Designing a minibinder against a Streptomyces HD domain-containing protein

Target, an HD domain-containing protein from Streptomyces: MELRGVEELMDLLHACRGTPEHGGGPVGPVDLHQHALQTAALLRRSRPADKELQVAGLVHVIGRLLAPGDPARHARIAADAVRHLLGDRVARLVHDSAYATDRGPHVDADALTVRQADEAGRVPGVDAGVLEDWRTLLGLVAEQHSRLGVLD

Starting binder: SIEELEEEIRELEERIRGIREEIVGVREEIAAAGGDDEELARLEEKLAKKLIRAGRLEVKVEELREALR

Predicted complex (target, then binder):
Amino acid sequence: MELRGVEELMDLLHACRGTPEHGGGPVGPVDLHQHALQTAALLRRSRPADKELQVAGLVHVIGRLLAPGDPARHARIAADAVRHLLGDRVARLVHDSAYATDRGPHVDADALTVRQADEAGRVPGVDAGVLEDWRTLLGLVAEQHSRLGVLD
Amino acid sequence: SIEELEEEIRELEERIRGIREEIVGVREEIAAAGGDDEELARLEEKLAKKLIRAGRLEVKVEELREALR
């Protein structure tokens, strides 16, 4: 499915509340909503100028919500859901972070950075802020790709 | 009034609970689909629409709770 606007994406990210971070297993220290916020906050801290990287971290979780019990498809489903709204780079980072490794002939540093933030962003009791704080950035990224078209 | 807002919140929370029960049912259908790609795509689209609706209602509840403060 393809998200039609920032409002649908925000609604979907709100629906992550109460969902275990691994999409159906019994225990995680935080829910999927909090996990998304922590991942995005980590990326904002380490890479403050890279807005698309931060947005990729925020939204990378949605495949776990949309395709429960099928981890092999999480990355593709999330990337397909956001590509037209947030652009090809965000979609690529969402997809490739699931397979990123520091081993092999071609290391994608940005995708690895997203993956590392995903792995770290599950700390109970951390104040990662609220989803509403990300609305303006999501709108700016979406407007850039919608208005210009050339960058897609 | 406060009582009117609290009743509206309770009604919305009941609607959200109903949608979440429907989501459980759709997830069970996805698990039972057995690799039929066309059926899986249809069910996943159905799931996404229900999740978006539940999220929208949850936003509404948060707005009403903020108004009570």
């Amino acid at each position: 499915m393809e998200l039609r606007g920032v409002e649908e994406l925000m609604d979907l990210l709100h629906a992550c509340r109460g969902t275990p971070e691994h999409g159906g297993g019994p225990v995680g220290p935080v829910d999927l909503h909090q996990h998304a916020l922590q991942t995005a906050a980590l990326l904002r801290r380490s890479r403050p100028a890279d807005k698309e990287l931060q947005v990729a971290g925020l939204v990378h979780v949605i495949g776990r919500l949309l395709a429960p019990g099928d981890p092999a498809r999480h990355a593709r489903i999330a990337a397909d859901a956001v590509r037209h709204l947030l652009g090809d780079r965000v979609a690529r980072l969402v997809h490739d972070s699931a397979y990123a490794t520091d081993r092999g002939p071609h290391v994608d540093a940005d995708a690895l950075t997203v993956r590392q933030a995903d792995e770290a962003g599950r700390v109970p009791g951390v104040d990662a802020g609220v989803l509403e704080d990300w609305r303006t950035l999501l709108g700016l990224v979406a407007e850039q790709h919608s208005r210009l078209g050339v960058l897609d | 009034s406060i009582e009117e807002l609290e009743e509206e919140i309770r009604e919305l929370e009941e609607r959200i609970r109903g949608i979440r029960e429907e989501i459980v049912g759709v997830r069970e259908e996805i698990a039972a689909a057995g690799g039929d790609d066309e059926e899986l795509a249809r069910l996943e689209e159905k799931l996404a629409k229900k999740l978006i609706r539940a999220g929208r209602l949850e936003v509404k509840v948060e707005e009403l709770r903020e108004a009570l403060r």

All structures and binding outcomes here are computed predictions, not measurements.

1. The first variant is p.Ile52Thr, with the starting binder as its parent, meaning the best design so far. Ile52, on the binder's second helix, rests against the target's Glu8, Asp11 and Leu12. The replacement is predicted to be a large setback and is dropped. No reliable bound arrangement emerges. Threonine keeps isoleucine's branching but is smaller and polar, so it probably offers target Leu12 too little nonpolar surface.

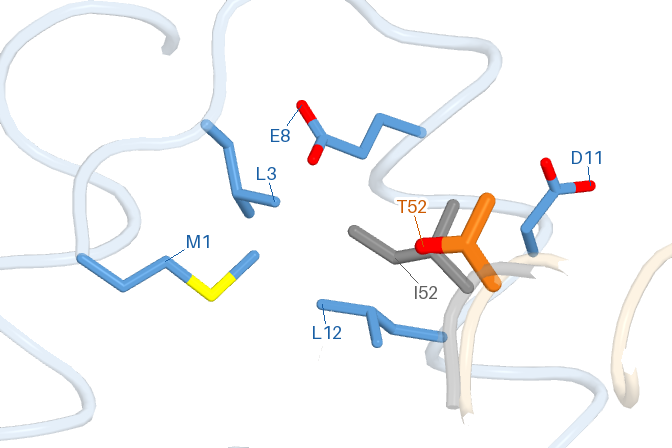
Close-up of p.Ile52Thr, with the old side chain in gray, the new one in orange, and target Met1, Leu3, Glu8, Asp11 and Leu12 in blue. These views use one predicted model apiece and draw its polar contacts as dashes; some don't hold up in repeat predictions, and the text doesn't count them.

2. Next, p.Leu47Trp replaces a second-helix leucine that lies against target Leu66 and Pro68. Computationally, this variant binds far less favorably than the parent, so Leu47 stays. Its position on the target is uncertain. A plausible reason is that the broad, rigid indole ring cannot fit where the leucine sits.

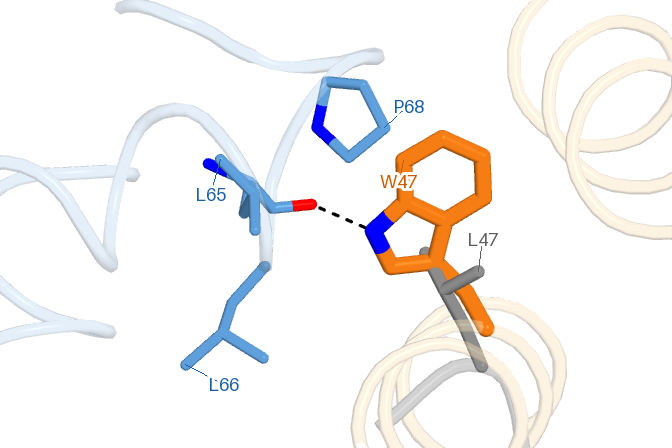
The p.Leu47Trp replacement beside target Leu65, Leu66 and Pro68.

3. With p.Leu47Met, the same contact with target Leu66 and Pro68 is in play. If we introduce it, we can expect steady binding, and the parent is retained. Methionine touches both residues, while binder Arg20 gains a hydrogen bond to the backbone of target Ala15 and binder Glu44 meets target Ile77. A flexible nonpolar chain of about leucine's size seems acceptable, though the added contacts bring no clear benefit.

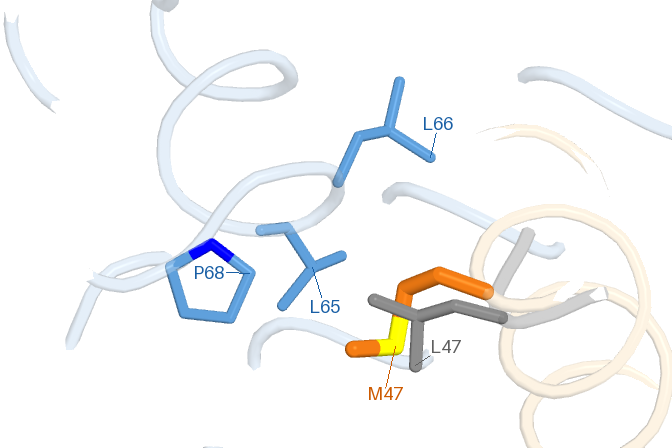
The p.Leu47Met replacement beside target Leu65, Leu66 and Pro68.

4. The replacement p.Ile52Leu returns to the isoleucine touching target Glu8, Asp11 and Leu12. It is likely a large improvement, and this variant becomes the parent. Leu52 contacts target Met1, Glu8 and Leu12. Elsewhere, binder Arg20 hydrogen-bonds to the backbone of target Arg17, binder Arg56 and Glu58 settle against target Asp11 and His14 respectively, and binder Leu47 loses target Leu66. Leucine stays nonpolar but branches farther from the backbone, which may suit both the helix and this patch better.

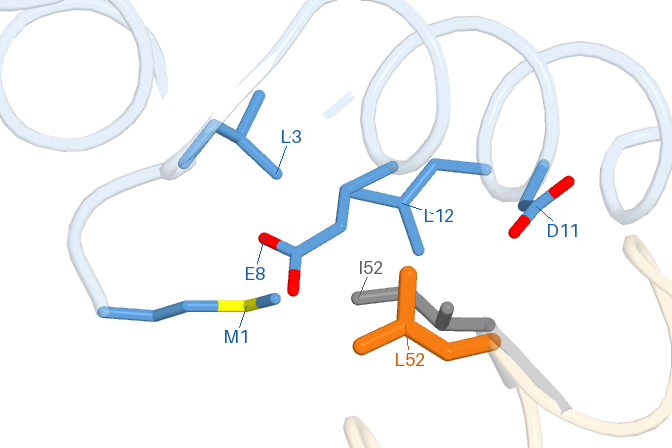
View of p.Ile52Leu with target Met1, Leu3, Glu8, Asp11 and Leu12.

5. In p.Glu44Leu, the residue replaced is a second-helix glutamate that forms a salt bridge with target Arg73. The modelled binding compares very unfavorably with the parent's, and Glu44 is kept. There is no dependable complex to inspect, but leucine cannot pair with arginine's positive charge, suggesting that the bridge helps anchor the binder.

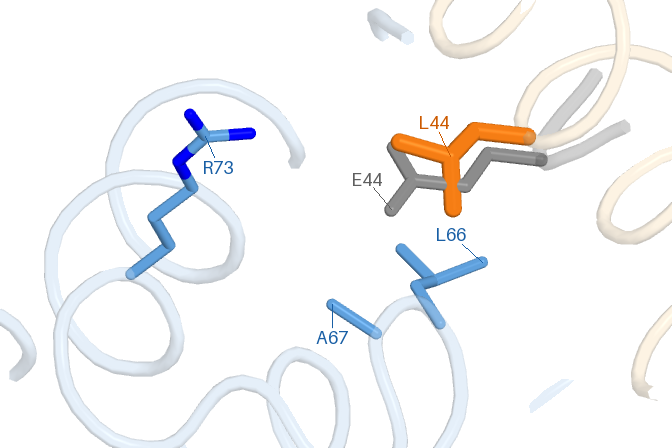
View of p.Glu44Leu with target Leu66, Ala67 and Arg73.

6. The variant p.Leu51Ile alters a second-helix leucine nestled against target Ala15 and Leu65. If we make this change, the prediction is much looser binding, so it is discarded. Ile51 touches target Leu65 but no longer Ala15. The two side chains are isomers, so shape is the likely cause: branching next to the backbone seems to fill this spot poorly.

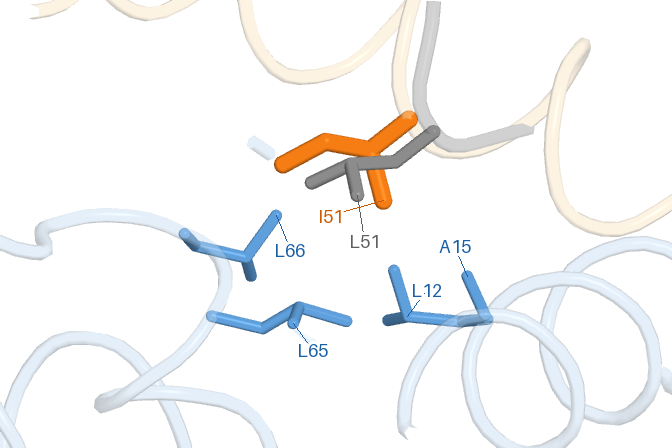
The site of p.Leu51Ile, with target Leu12, Ala15, Leu65 and Leu66.

7. Now p.Leu52Lys swaps out the leucine that meets target Met1, Glu8 and Leu12. This is likely a setback, and Leu52 remains. The binder docks differently, with Lys52 against target Leu65. Although the original site has acidic neighbors, it appears to prefer nonpolar packing to a positive charge.

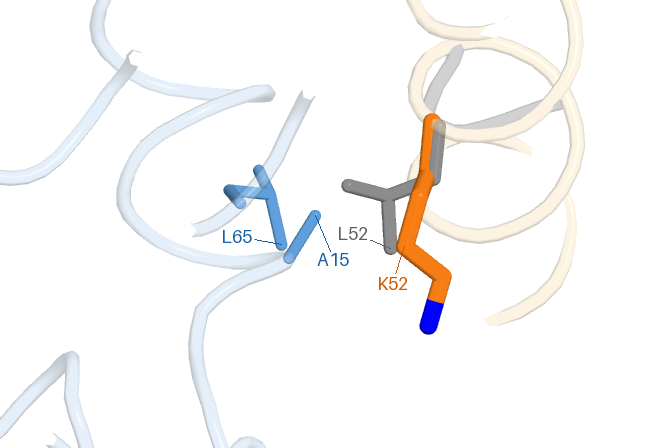
Close-up of p.Leu52Lys near target Ala15 and Leu65, with the parent overlaid on the new pose.

8. With p.Arg56Gln, the change falls on a second-helix arginine that lies along target Asp11 and forms a salt bridge with it. Computationally, the variant binds much less favorably than the parent and is set aside. Gln56 still touches the aspartate but is neutral, which points to the charge pairing as the valuable part of this contact.

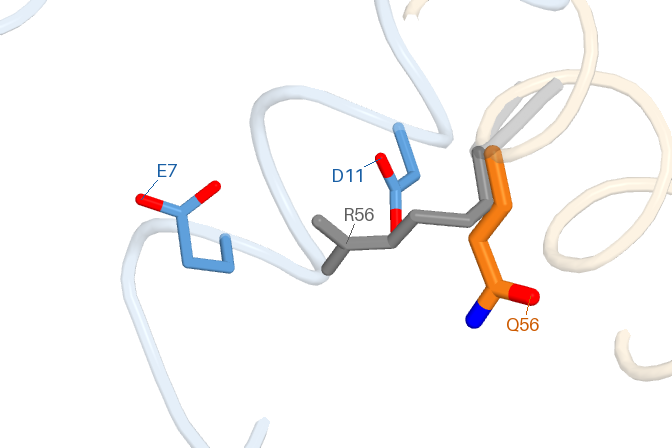
The p.Arg56Gln replacement with target Glu7 and Asp11.

9. The same arginine, paired with target Asp11, is replaced in p.Arg56Phe. If we introduce it, we should expect looser binding, so Arg56 stays. The ring only grazes the aspartate, and binder Arg20 loses its hydrogen bond to the backbone of target Arg17. The missing charge is again the probable cause, though the contacts do not explain why phenylalanine costs less than glutamine.

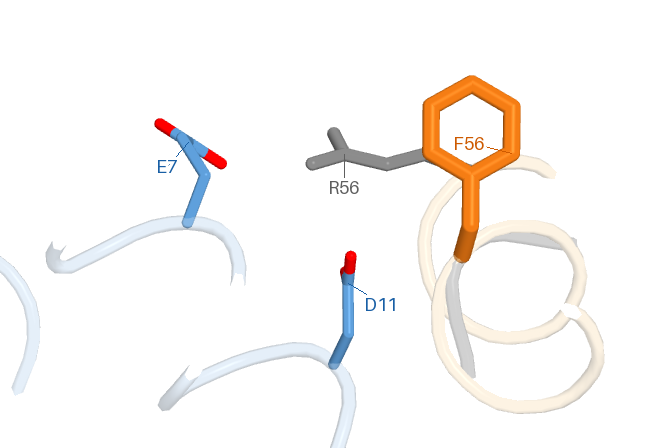
The p.Arg56Phe replacement with target Glu7 and Asp11.

10. The replacement p.Gly55Ala adds a methyl group to a second-helix glycine in glancing contact with target Asp11, His14 and Ala15. It is predicted to be a major setback and is not kept. The binder shifts to another arrangement, where Ala55 meets target Met1. Alanine normally favors a helix more than glycine does, but here the helix may run too close to the target to allow a side chain.

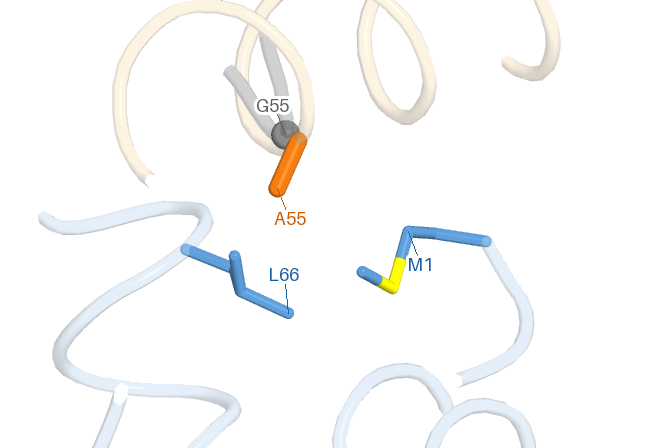
Close-up of p.Gly55Ala near target Met1 and Leu66, with the parent overlaid on the new pose.

11. In p.Gly55Asn, that glycine beside target Asp11, His14 and Ala15 gains a polar side chain. Computed binding is far less favorable than the parent's, and Gly55 remains. The binder finds no convincing placement. Asparagine could in principle form hydrogen bonds, but like alanine it probably lacks the room.

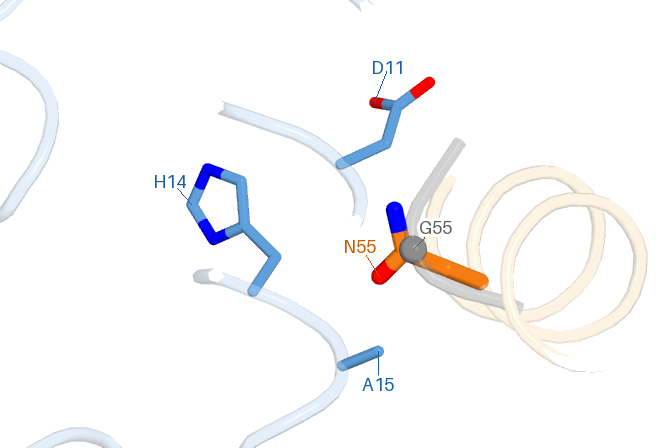
View of p.Gly55Asn with target Asp11, His14 and Ala15.

12. Next is p.Arg42Lys, at a second-helix position with no consistent target contact. If we make the swap, predicted binding holds steady, and the parent stands. Lys42 likewise has no lasting partner and keeps the positive charge, which may be why little changes. The salt bridge from binder Glu62 to target Arg17 disappears without evident cost.

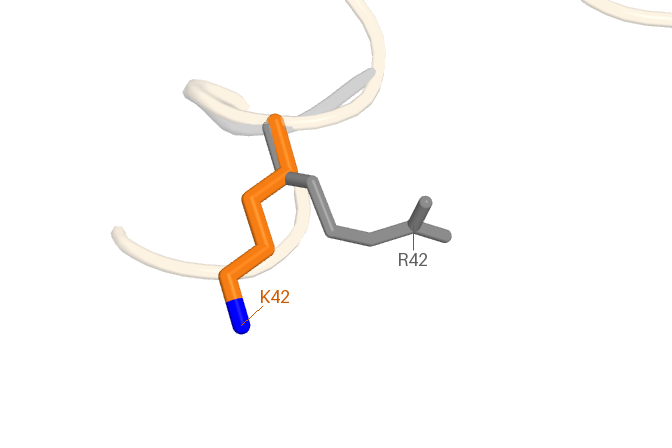
The site of p.Arg42Lys, with no target residue close enough to draw.

13. The variant p.Glu62Gln neutralizes the second-helix glutamate that pairs with target Arg17. It is likely a wash and is not carried forward. Gln62 merely brushes target His14 and Glu132. The bridge seems dispensable, perhaps because water competes well for these charges.

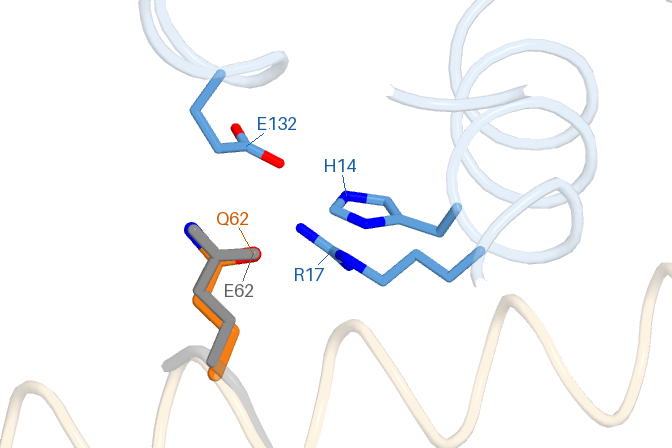
View of p.Glu62Gln with target His14, Arg17 and Glu132.

14. With p.Val59Gly, the second helix loses a side chain that leans on target His14. Computationally, this variant binds more favorably than the parent and takes its place. Gly59 makes only faint contact with the histidine. The contacts alone do not explain the gain, but removing a bulky valine one turn from binder Gly55 may let the helix sit more comfortably.

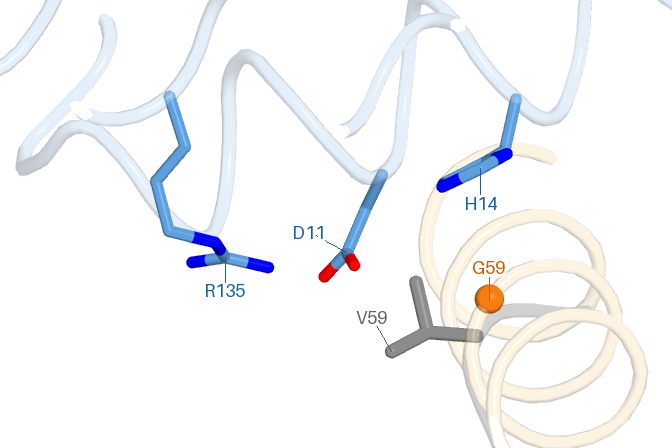
The p.Val59Gly replacement beside target Asp11, His14 and Arg135.

15. The replacement p.Ala54Lys lengthens a second-helix residue that has no regular partner on the target. If we introduce it, we can expect about the same binding, so Ala54 stays. Lys54 hydrogen-bonds to the backbone of target Ala15 and Arg17. The cost of immobilizing lysine and stripping away its water may cancel what those bonds provide.

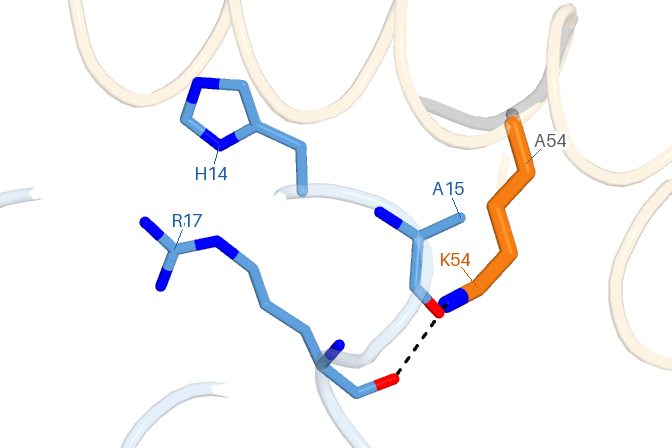
View of p.Ala54Lys with target His14, Ala15 and Arg17.

16. Near the end of the second helix, p.Glu66Met replaces a glutamate that makes no sustained contact with the target. It is probably a wash, and the parent is unchanged. Met66 does not engage the target either, presumably because it lies outside the interface.

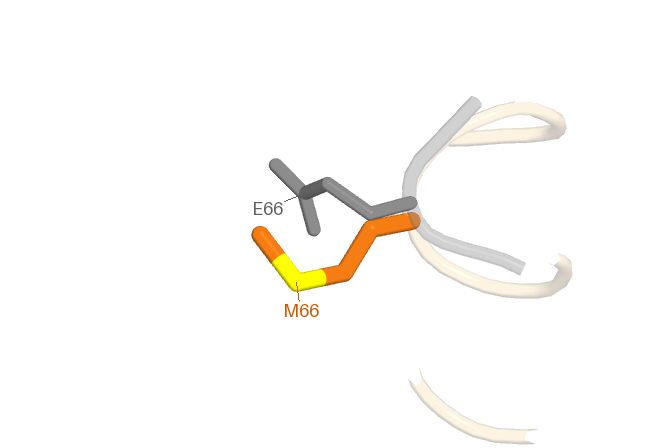
The site of p.Glu66Met, with no target residue near enough to show.

17. In p.Lys60Arg, a second-helix lysine with no stable target contact becomes arginine. Computationally, the variant binds comparably to the parent and is not adopted. Arg60 also stays clear of the target, so exchanging one positive side chain for another probably matters little here.

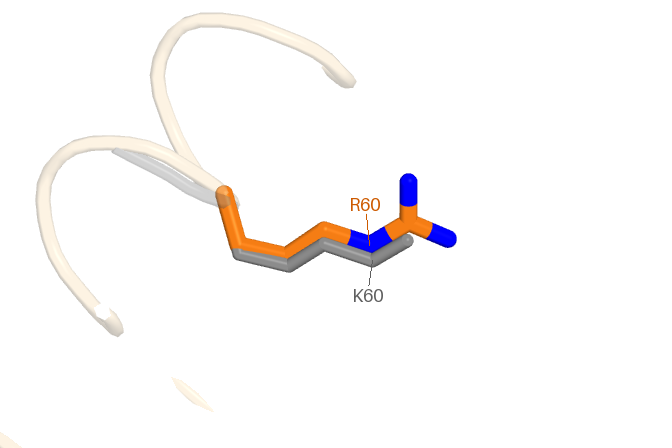
The site of p.Lys60Arg, with no target residue within drawing range.

The best design overall is p.Ile52Leu/p.Val59Gly, which has a confidently modelled interface and is predicted to bind far better than the starting binder.

Final binder: SIEELEEEIRELEERIRGIREEIVGVREEIAAAGGDDEELARLEEKLAKKLLRAGRLEGKVEELREALR

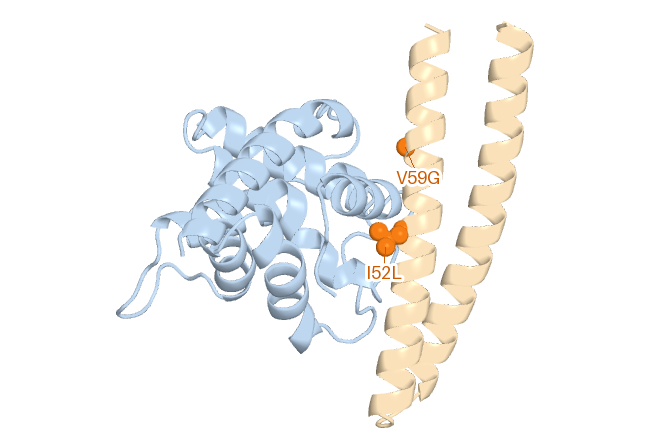
The whole final complex, with the target in pale blue, the binder in pale orange, and the p.Ile52Leu/p.Val59Gly sites as orange spheres.

For this target, the predictions favor a close-fitting second helix with a nonpolar center. Binder positions 51 and 52 both prefer leucine to isoleucine, the former against target Ala15 and Leu65, the latter against target Met1, Glu8 and Leu12. Binder position 47 accepts leucine or methionine beside target Pro68. On either side, the predictions favor keeping the salt bridges from binder Glu44 to target Arg73 and from binder Arg56 to target Asp11, whereas the one from binder Glu62 looks optional. Near target His14, they favor glycine at binder positions 55 and 59. Binder Arg27, Ala48 and Glu58 also touch the target, but no variant tests them.

The replacements predicted to hurt, and so worth avoiding in the binder, are tryptophan at 47, isoleucine at 51, polar or charged residues such as threonine and lysine at 52, neutral residues at 44 or 56, and even a small side chain at 55. Added hydrogen bonds from position 54 and the replacements away from the interface bring no clear predicted gain.